# Designing a nanobody against a methionine-rich patch on an Hpt domain

A methionine in a loop between helices is the landmark of this site on an Hpt domain protein from Planctomycetota. The helices add more methionines, along with several arginines and threonines and a phenylalanine. Nothing here has been measured: both the structures and the outcomes are computed predictions.

Target sequence: MTSTTTTNSSIIDYDELIDRMMGSAAMASRMLKRFVETARVDCDDLESTVRLGDKSTLSSLAHRHKGTARTMAMPRVAEVAAELERRAHSDSTSELLGLVDELRQLHGEVSRIEEIGLSNLPCNQGREE

Starting nanobody: EVQLVESGGGLVQPGGSLRLSCAASGSILRDSNNAWYRQAPGKGRELVAGIAIDGATRYADSVKGRFTISRDNAKNTLYLQMNSLRPEDTAVYYCAFLKVDIEGIILSYYWGQGTLVTVSS

Folding the sequences together gives this model.
Amino acid sequence: MTSTTTTNSSIIDYDELIDRMMGSAAMASRMLKRFVETARVDCDDLESTVRLGDKSTLSSLAHRHKGTARTMAMPRVAEVAAELERRAHSDSTSELLGLVDELRQLHGEVSRIEEIGLSNLPCNQGREE
Amino acid sequence: EVQLVESGGGLVQPGGSLRLSCAASGSILRDSNNAWYRQAPGKGRELVAGIAIDGATRYADSVKGRFTISRDNAKNTLYLQMNSLRPEDTAVYYCAFLKVDIEGIILSYYWGQGTLVTVSS
């Protein structure tokens, strides 16, 4: 019931991402574009692995996705990937697919940010290049 | 093996100038973003100035107009010209470069050993 009233935070920590790129907004944008380009395939791979019951591979894929999300300063994506990694061996297929669906929703938000451009977001207006 | 060697630090009075240099081994620096960071005692490390592969520069607000980053790609050397120095600029200064594997979304950071800049009367 609280999904929309508690978040004024970006799914991407813009300042952190730019800082990781040594202040290069251009590089941050290129990295974001690459992340978005691979997101659907990554989620498809996670889903297929869940359905196959291959829990060791699932844990490994989730671990890698968590790392990429942390590199891109996307803590909400990283947290869901971390949950998927932690629960890979204990949860039912249905529960694990629910986590993959959460990842897909978050990647939809990231894709919209990429389409807009990091420098054009309201909270980022006026930043110098 | 990548080696970054800083020089040019020292003691200077407020209002003075220093130029820091960072010599990099080989040609590895050409494929990276380069930066100067600093860390004052008891504080976190902060970006001072950066220069991207394409030459675009960026500065912390606290140093804009006083510091200038530049790079000589033929000599694999990064520079920081520091003018109008203030006591709050006192810190250990590190050169760094970032290699980015865009395809794998992998960041590799390389750091120098640091050079101390002290701004004091």

Residues are numbered sequentially along each chain, not by an antibody scheme. At the start, binder Ala35, Tyr37 and Leu98 gather around that loop methionine, target Met22, while binder Arg58 hydrogen-bonds to the backbone of target Gly23. CDR3 also lies across the helices. Each trial mutates the working design, meaning the best one so far.

## Trial 1: I105F

With I105F in CDR3, predicted affinity rises. The phenylalanine keeps the isoleucine's contacts with target Met31, Arg34, Phe35, Thr68 and Met72 but leaves Thr71, and binder Glu103 loses its backbone hydrogen bond to Arg34. A ring probably fills this largely nonpolar pocket better. Phe105 is carried forward.

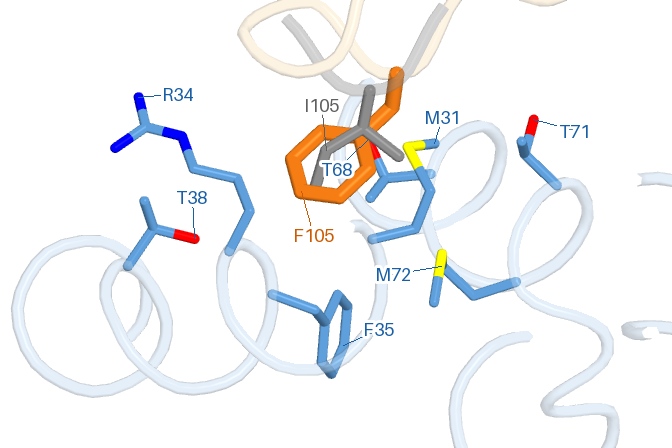
I105F, with the old side chain in gray, the new one in orange, and target residues including Met31, Phe35 and Met72 in blue. In every panel, a dashed line is a polar contact in that particular model; the text goes by what most predictions agree on, which may be fewer bonds.

## Trial 2: R58N

R58N in CDR2 is predicted to be very harmful. The asparagine stays against target Gly23 and hydrogen-bonds to its backbone, and new contacts appear elsewhere, including a salt bridge from binder Asp54 to target Arg30. These gains do not explain the result.

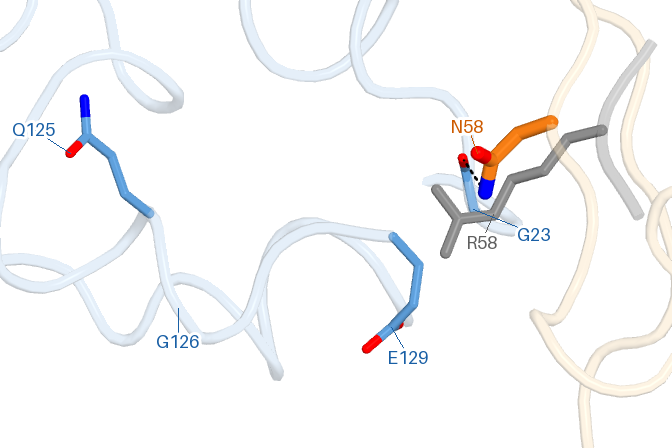
R58N with target Gly23, Gln125, Gly126 and Glu129.

## Trial 3: L98D

L98D in CDR3 makes predicted affinity fall steeply. The leucine rests on target Met21 and Met22, whereas the aspartate variant cannot be placed reliably. Burying a carboxylate against two methionines is likely too costly.

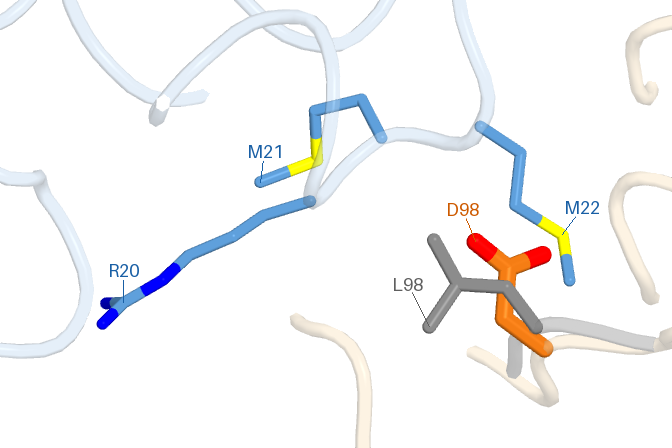
L98D laid onto the earlier design's pose, beside target Arg20, Met21 and Met22.

## Trial 4: R58Y

The R58Y mutation is predicted to be harmful. The nanobody adopts a different pose, in which position 58 leaves target Gly23 for Asp45, Ser48, Thr49, Leu52 and Leu61. The comparison therefore says little about how tyrosine would fit the original site.

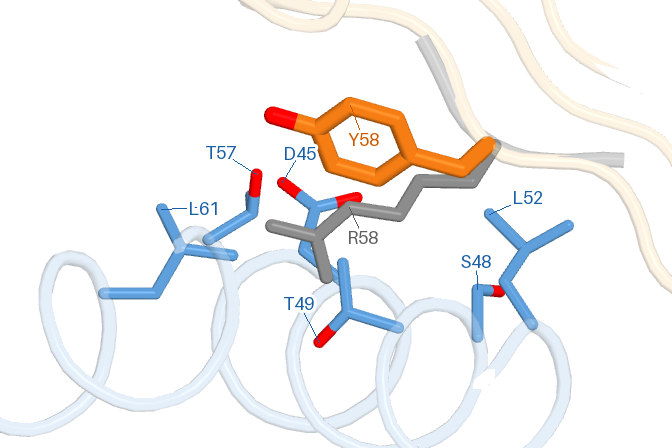
R58Y with the old binder laid onto the new pose, near target Asp45, Ser48, Thr49, Leu52 and Leu61.

## Trial 5: G104E

G104E in CDR3 is predicted to be helpful. The glycine has no stable partner, the glutamate only grazes target Arg64 and Thr68, and binder Ile102 loses target Met27. Attraction to Arg64 or a less flexible loop might contribute, but the contacts do not settle it. Glu104 joins the working design.

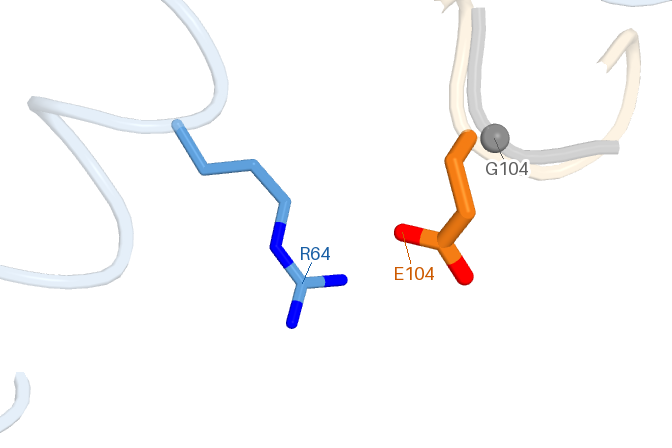
G104E near target Arg64.

## Trial 6: L107P

After L107P in CDR3, predicted affinity falls. Leucine spans target Met21 and Thr71, while proline reaches only Thr71. Binder Ile102 also loses target Met31, although binder Ala96 picks up Met22. Proline's shorter reach and constrained backbone may both matter.

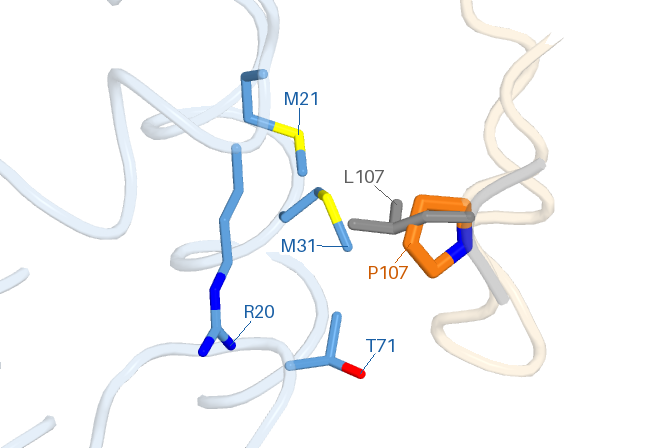
L107P among target Arg20, Met21, Met31 and Thr71.

## Trial 7: V100G/L107F

The CDR3 pair V100G/L107F is predicted to be strongly harmful. Glycine gives up the valine's contacts with target Met27 and Met31. Binder Phe107 adds Met31 to the leucine's partners, but binder Phe105 loses it. A cavity at position 100 is a plausible cause, though the two mutations cannot be separated.

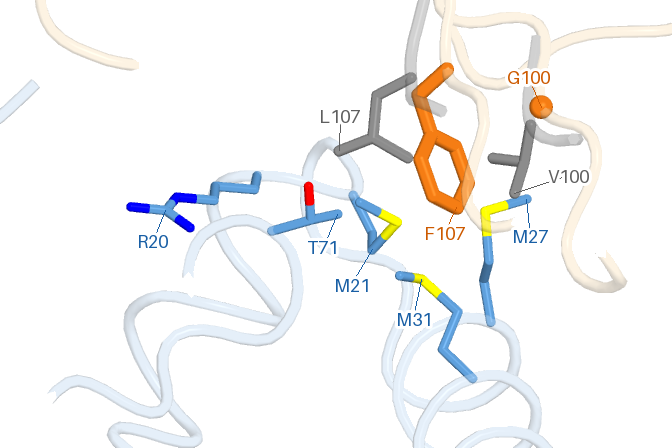
V100G/L107F with target Met21, Met27, Met31 and Thr71.

## Trial 8: V100L

V100L makes predicted affinity fall. The longer side chain keeps target Met27 but trades Met31 for Met21. Both replacements tried here lose this position's contact with Met31, which suggests that valine's compact, branched shape suits the spot.

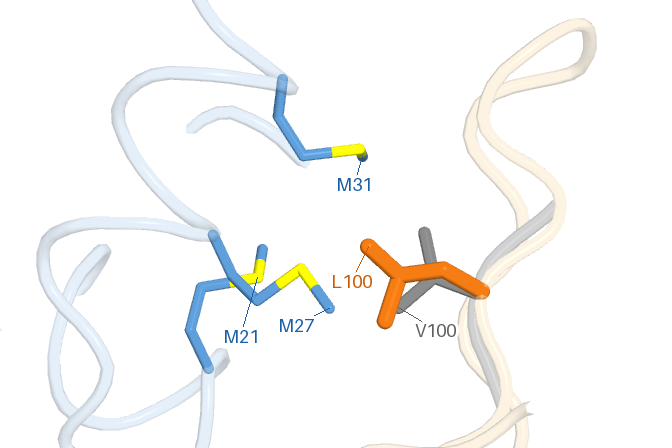
V100L against target Met21, Met27 and Met31.

## Trial 9: F105D/L107Y

With F105D/L107Y, predicted affinity falls sharply. The original residues cover much of the helical patch, including target Met21, Met31, Phe35 and Met72, and the variant has no dependable pose. I suspect the charge in a nonpolar pocket, but the tyrosine may share the blame.

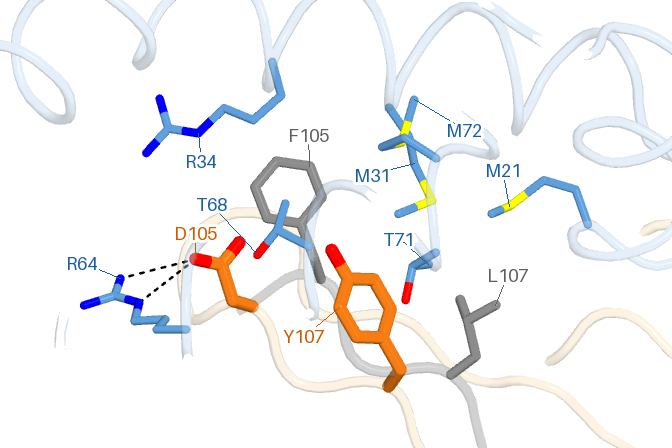
F105D/L107Y with target residues including Met21, Met31, Thr71 and Met72.

## Trial 10: E103N

E103N in CDR3 is predicted to be harmless, with no real gain. A hydrogen bond to target Arg34 replaces the salt bridge, so a neutral polar partner seems sufficient. The working design keeps Glu103.

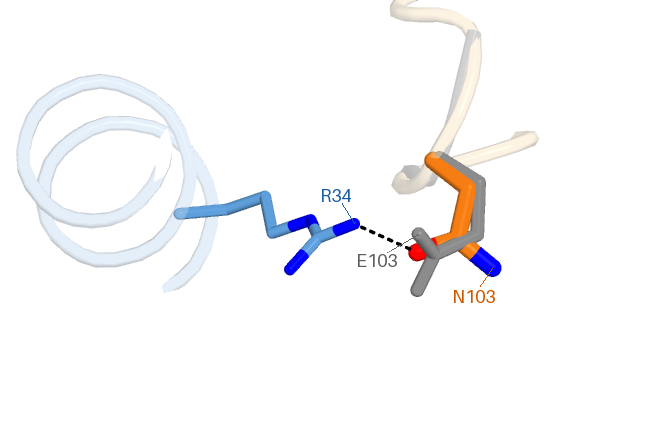
E103N beside target Arg34.

## Trial 11: F105Q

F105Q is predicted to be harmful. Glutamine retains target Met31, Arg34, Phe35 and Thr68 and hydrogen-bonds to Thr38, but it loses Met72. Several contacts shift elsewhere too. The new polar bond apparently does not repay the loss of the ring's nonpolar packing.

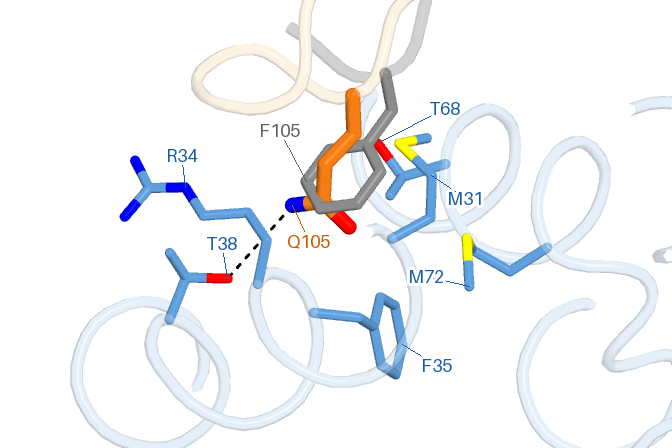
F105Q with target Met31, Phe35, Thr38 and Met72.

## Trial 12: N33L/R58N

When N33L/R58N is introduced, predicted affinity rises. In CDR1, Asn33 only brushes the target, whereas leucine settles against target Met22 and Met27. Binder Asn58 stays on target Gly23, with the backbone hydrogen bond moving from Gly23 to Met22, and binder Tyr37 loses Met22.

Since R58N alone fares badly in trial 2, the leucine's nonpolar packing is a tempting explanation. However, N33L is not tested alone, and the background now includes Glu104. Both mutations are carried forward.

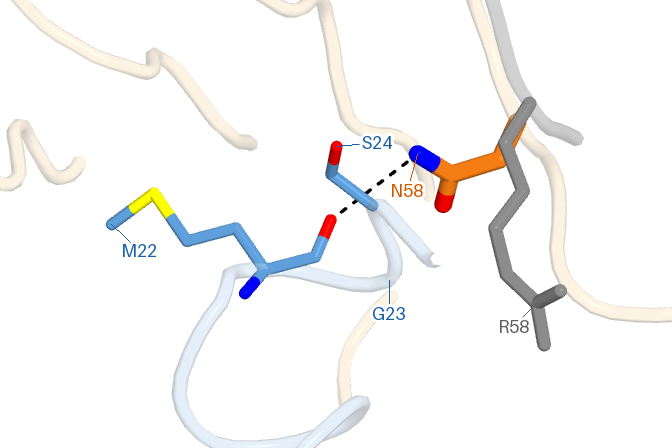
R58N beside target Met22, Gly23 and Ser24.

## Trial 13: F105W

With F105W, predicted affinity falls. In the working design, Phe105 now touches target Arg34, Phe35, Thr68 and Met72, and tryptophan keeps these and adds Met31. The contacts alone do not account for the loss, though the larger ring may fit awkwardly.

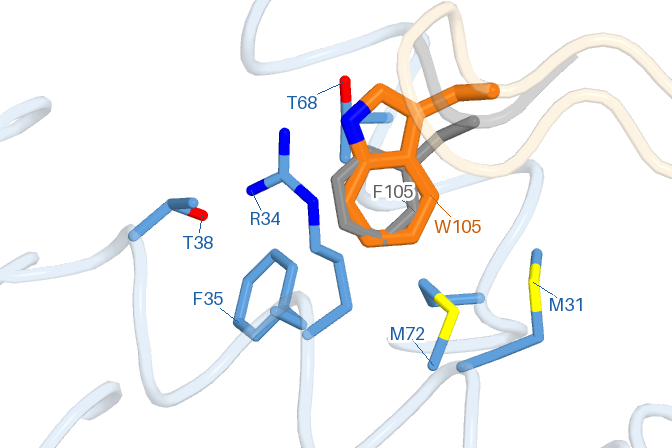
F105W among target Met31, Arg34, Phe35, Thr68 and Met72.

## Trial 14: L98G/F105S

L98G/F105S is predicted to be severely harmful. Position 98 loses target Met21 and scarcely reaches Met22, while serine keeps only Thr68 of the ring's partners. Binder Leu107 also leaves target Thr71. Two nonpolar anchors shrink at once, and either or both could explain the result.

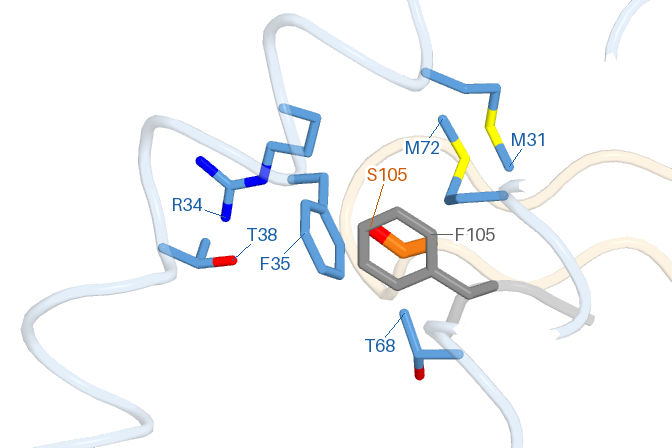
F105S with target Phe35, Thr68 and Met72.

## Trial 15: A96I

A96I, at the base of CDR3, leaves predicted affinity essentially unchanged. Isoleucine turns a glancing contact with target Met22 into proper packing, and binder Tyr37 regains that methionine, but binder Asn58 loses its hydrogen bond to the Met22 backbone. The effects may cancel, and Ala96 stays.

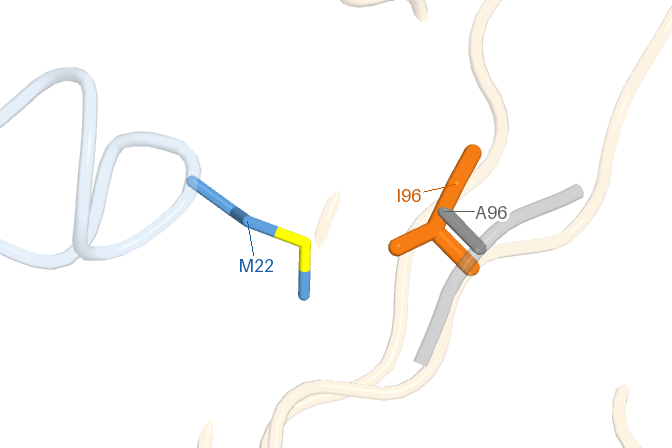
A96I beside target Met22.

## Trial 16: F105P/Y109H

F105P/Y109H brings a large fall in predicted affinity. Proline touches target Met31 and Thr68 but gives up Arg34, Phe35 and Met72. Further along CDR3, histidine loses the tyrosine's hydrogen bond to the target Arg20 backbone and its contact with Met22. Both losses plausibly matter, in unknown proportions.

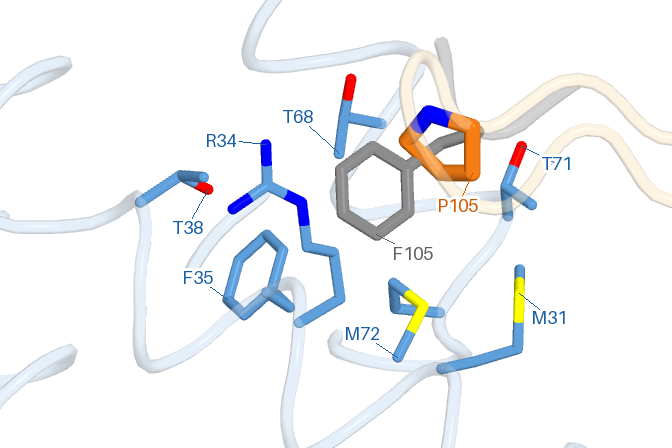
F105P with target Met31, Arg34, Phe35, Thr68 and Met72.

## Trial 17: E104G/F105I

E104G/F105I, which restores two starting residues, is predicted to be harmful. Glycine loses a faint contact with target Thr68, isoleucine adds target Met31 and Thr71, and binder Ile102 leaves target Arg30. The outcome agrees with trials 1 and 5, and suggests that touching more residues need not mean fitting better.

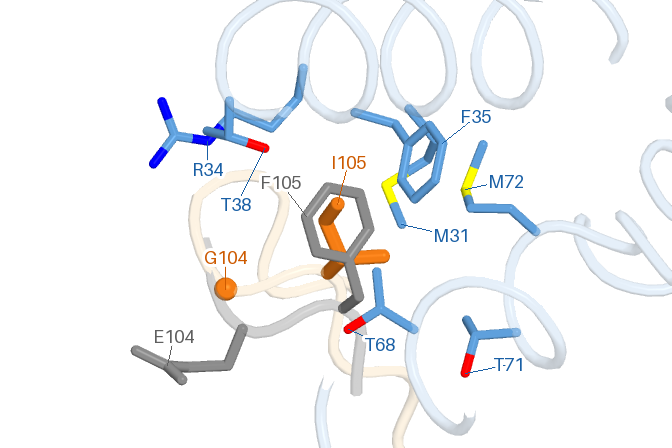
E104G/F105I with target Met31, Arg34, Phe35, Thr68, Thr71 and Met72.

## The final design

The best design overall comes from trial 12 and carries N33L/R58N/G104E/I105F. Its predicted affinity is far above that of the starting nanobody, and its interface is modelled with confidence.

Final sequence: EVQLVESGGGLVQPGGSLRLSCAASGSILRDSLNAWYRQAPGKGRELVAGIAIDGATNYADSVKGRFTISRDNAKNTLYLQMNSLRPEDTAVYYCAFLKVDIEEFILSYYWGQGTLVTVSS

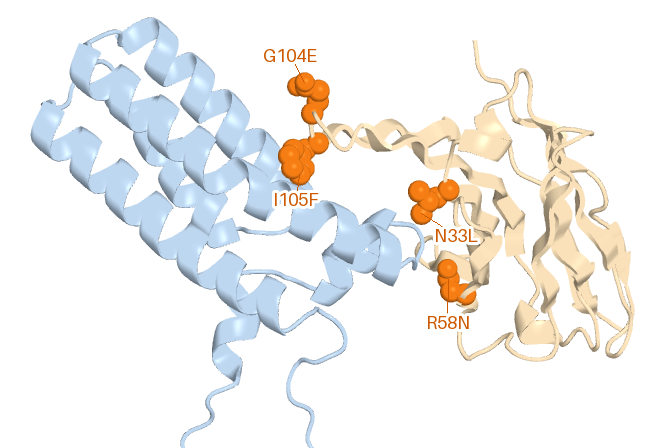
The final complex, with the target in pale blue, the binder in pale orange and the side chains that differ from the start as orange spheres.

## What this target wants from a binder

The predictions favor closely fitted nonpolar side chains over the target's methionines. Binder Leu33, Ala35, Leu47 and Leu98 surround target Met22. On the helices, binder Val100 spans target Met27 and Met31, binder Ile102 lies along target Arg30, Met31 and Arg34, and binder Leu107 links target Met21 and Thr71. At binder position 105, facing target Phe35 and Met72, phenylalanine is preferred to isoleucine, glutamine and tryptophan.

Polar contacts complete the interface. Binder Tyr109 hydrogen-bonds to the target Arg20 backbone, and either glutamate or asparagine at 103 can serve target Arg34. Glutamate is favored over glycine at 104, while Asn58 is supported only in the design that also has Leu33 and Glu104.

The predictions disfavor aspartate at 98, leucine at 100, proline at 107 and tyrosine at 58, as well as combinations that strip nonpolar bulk from 98, 100 or 105. On this surface, the shape and chemistry of each side chain appear to count for more than extra contacts.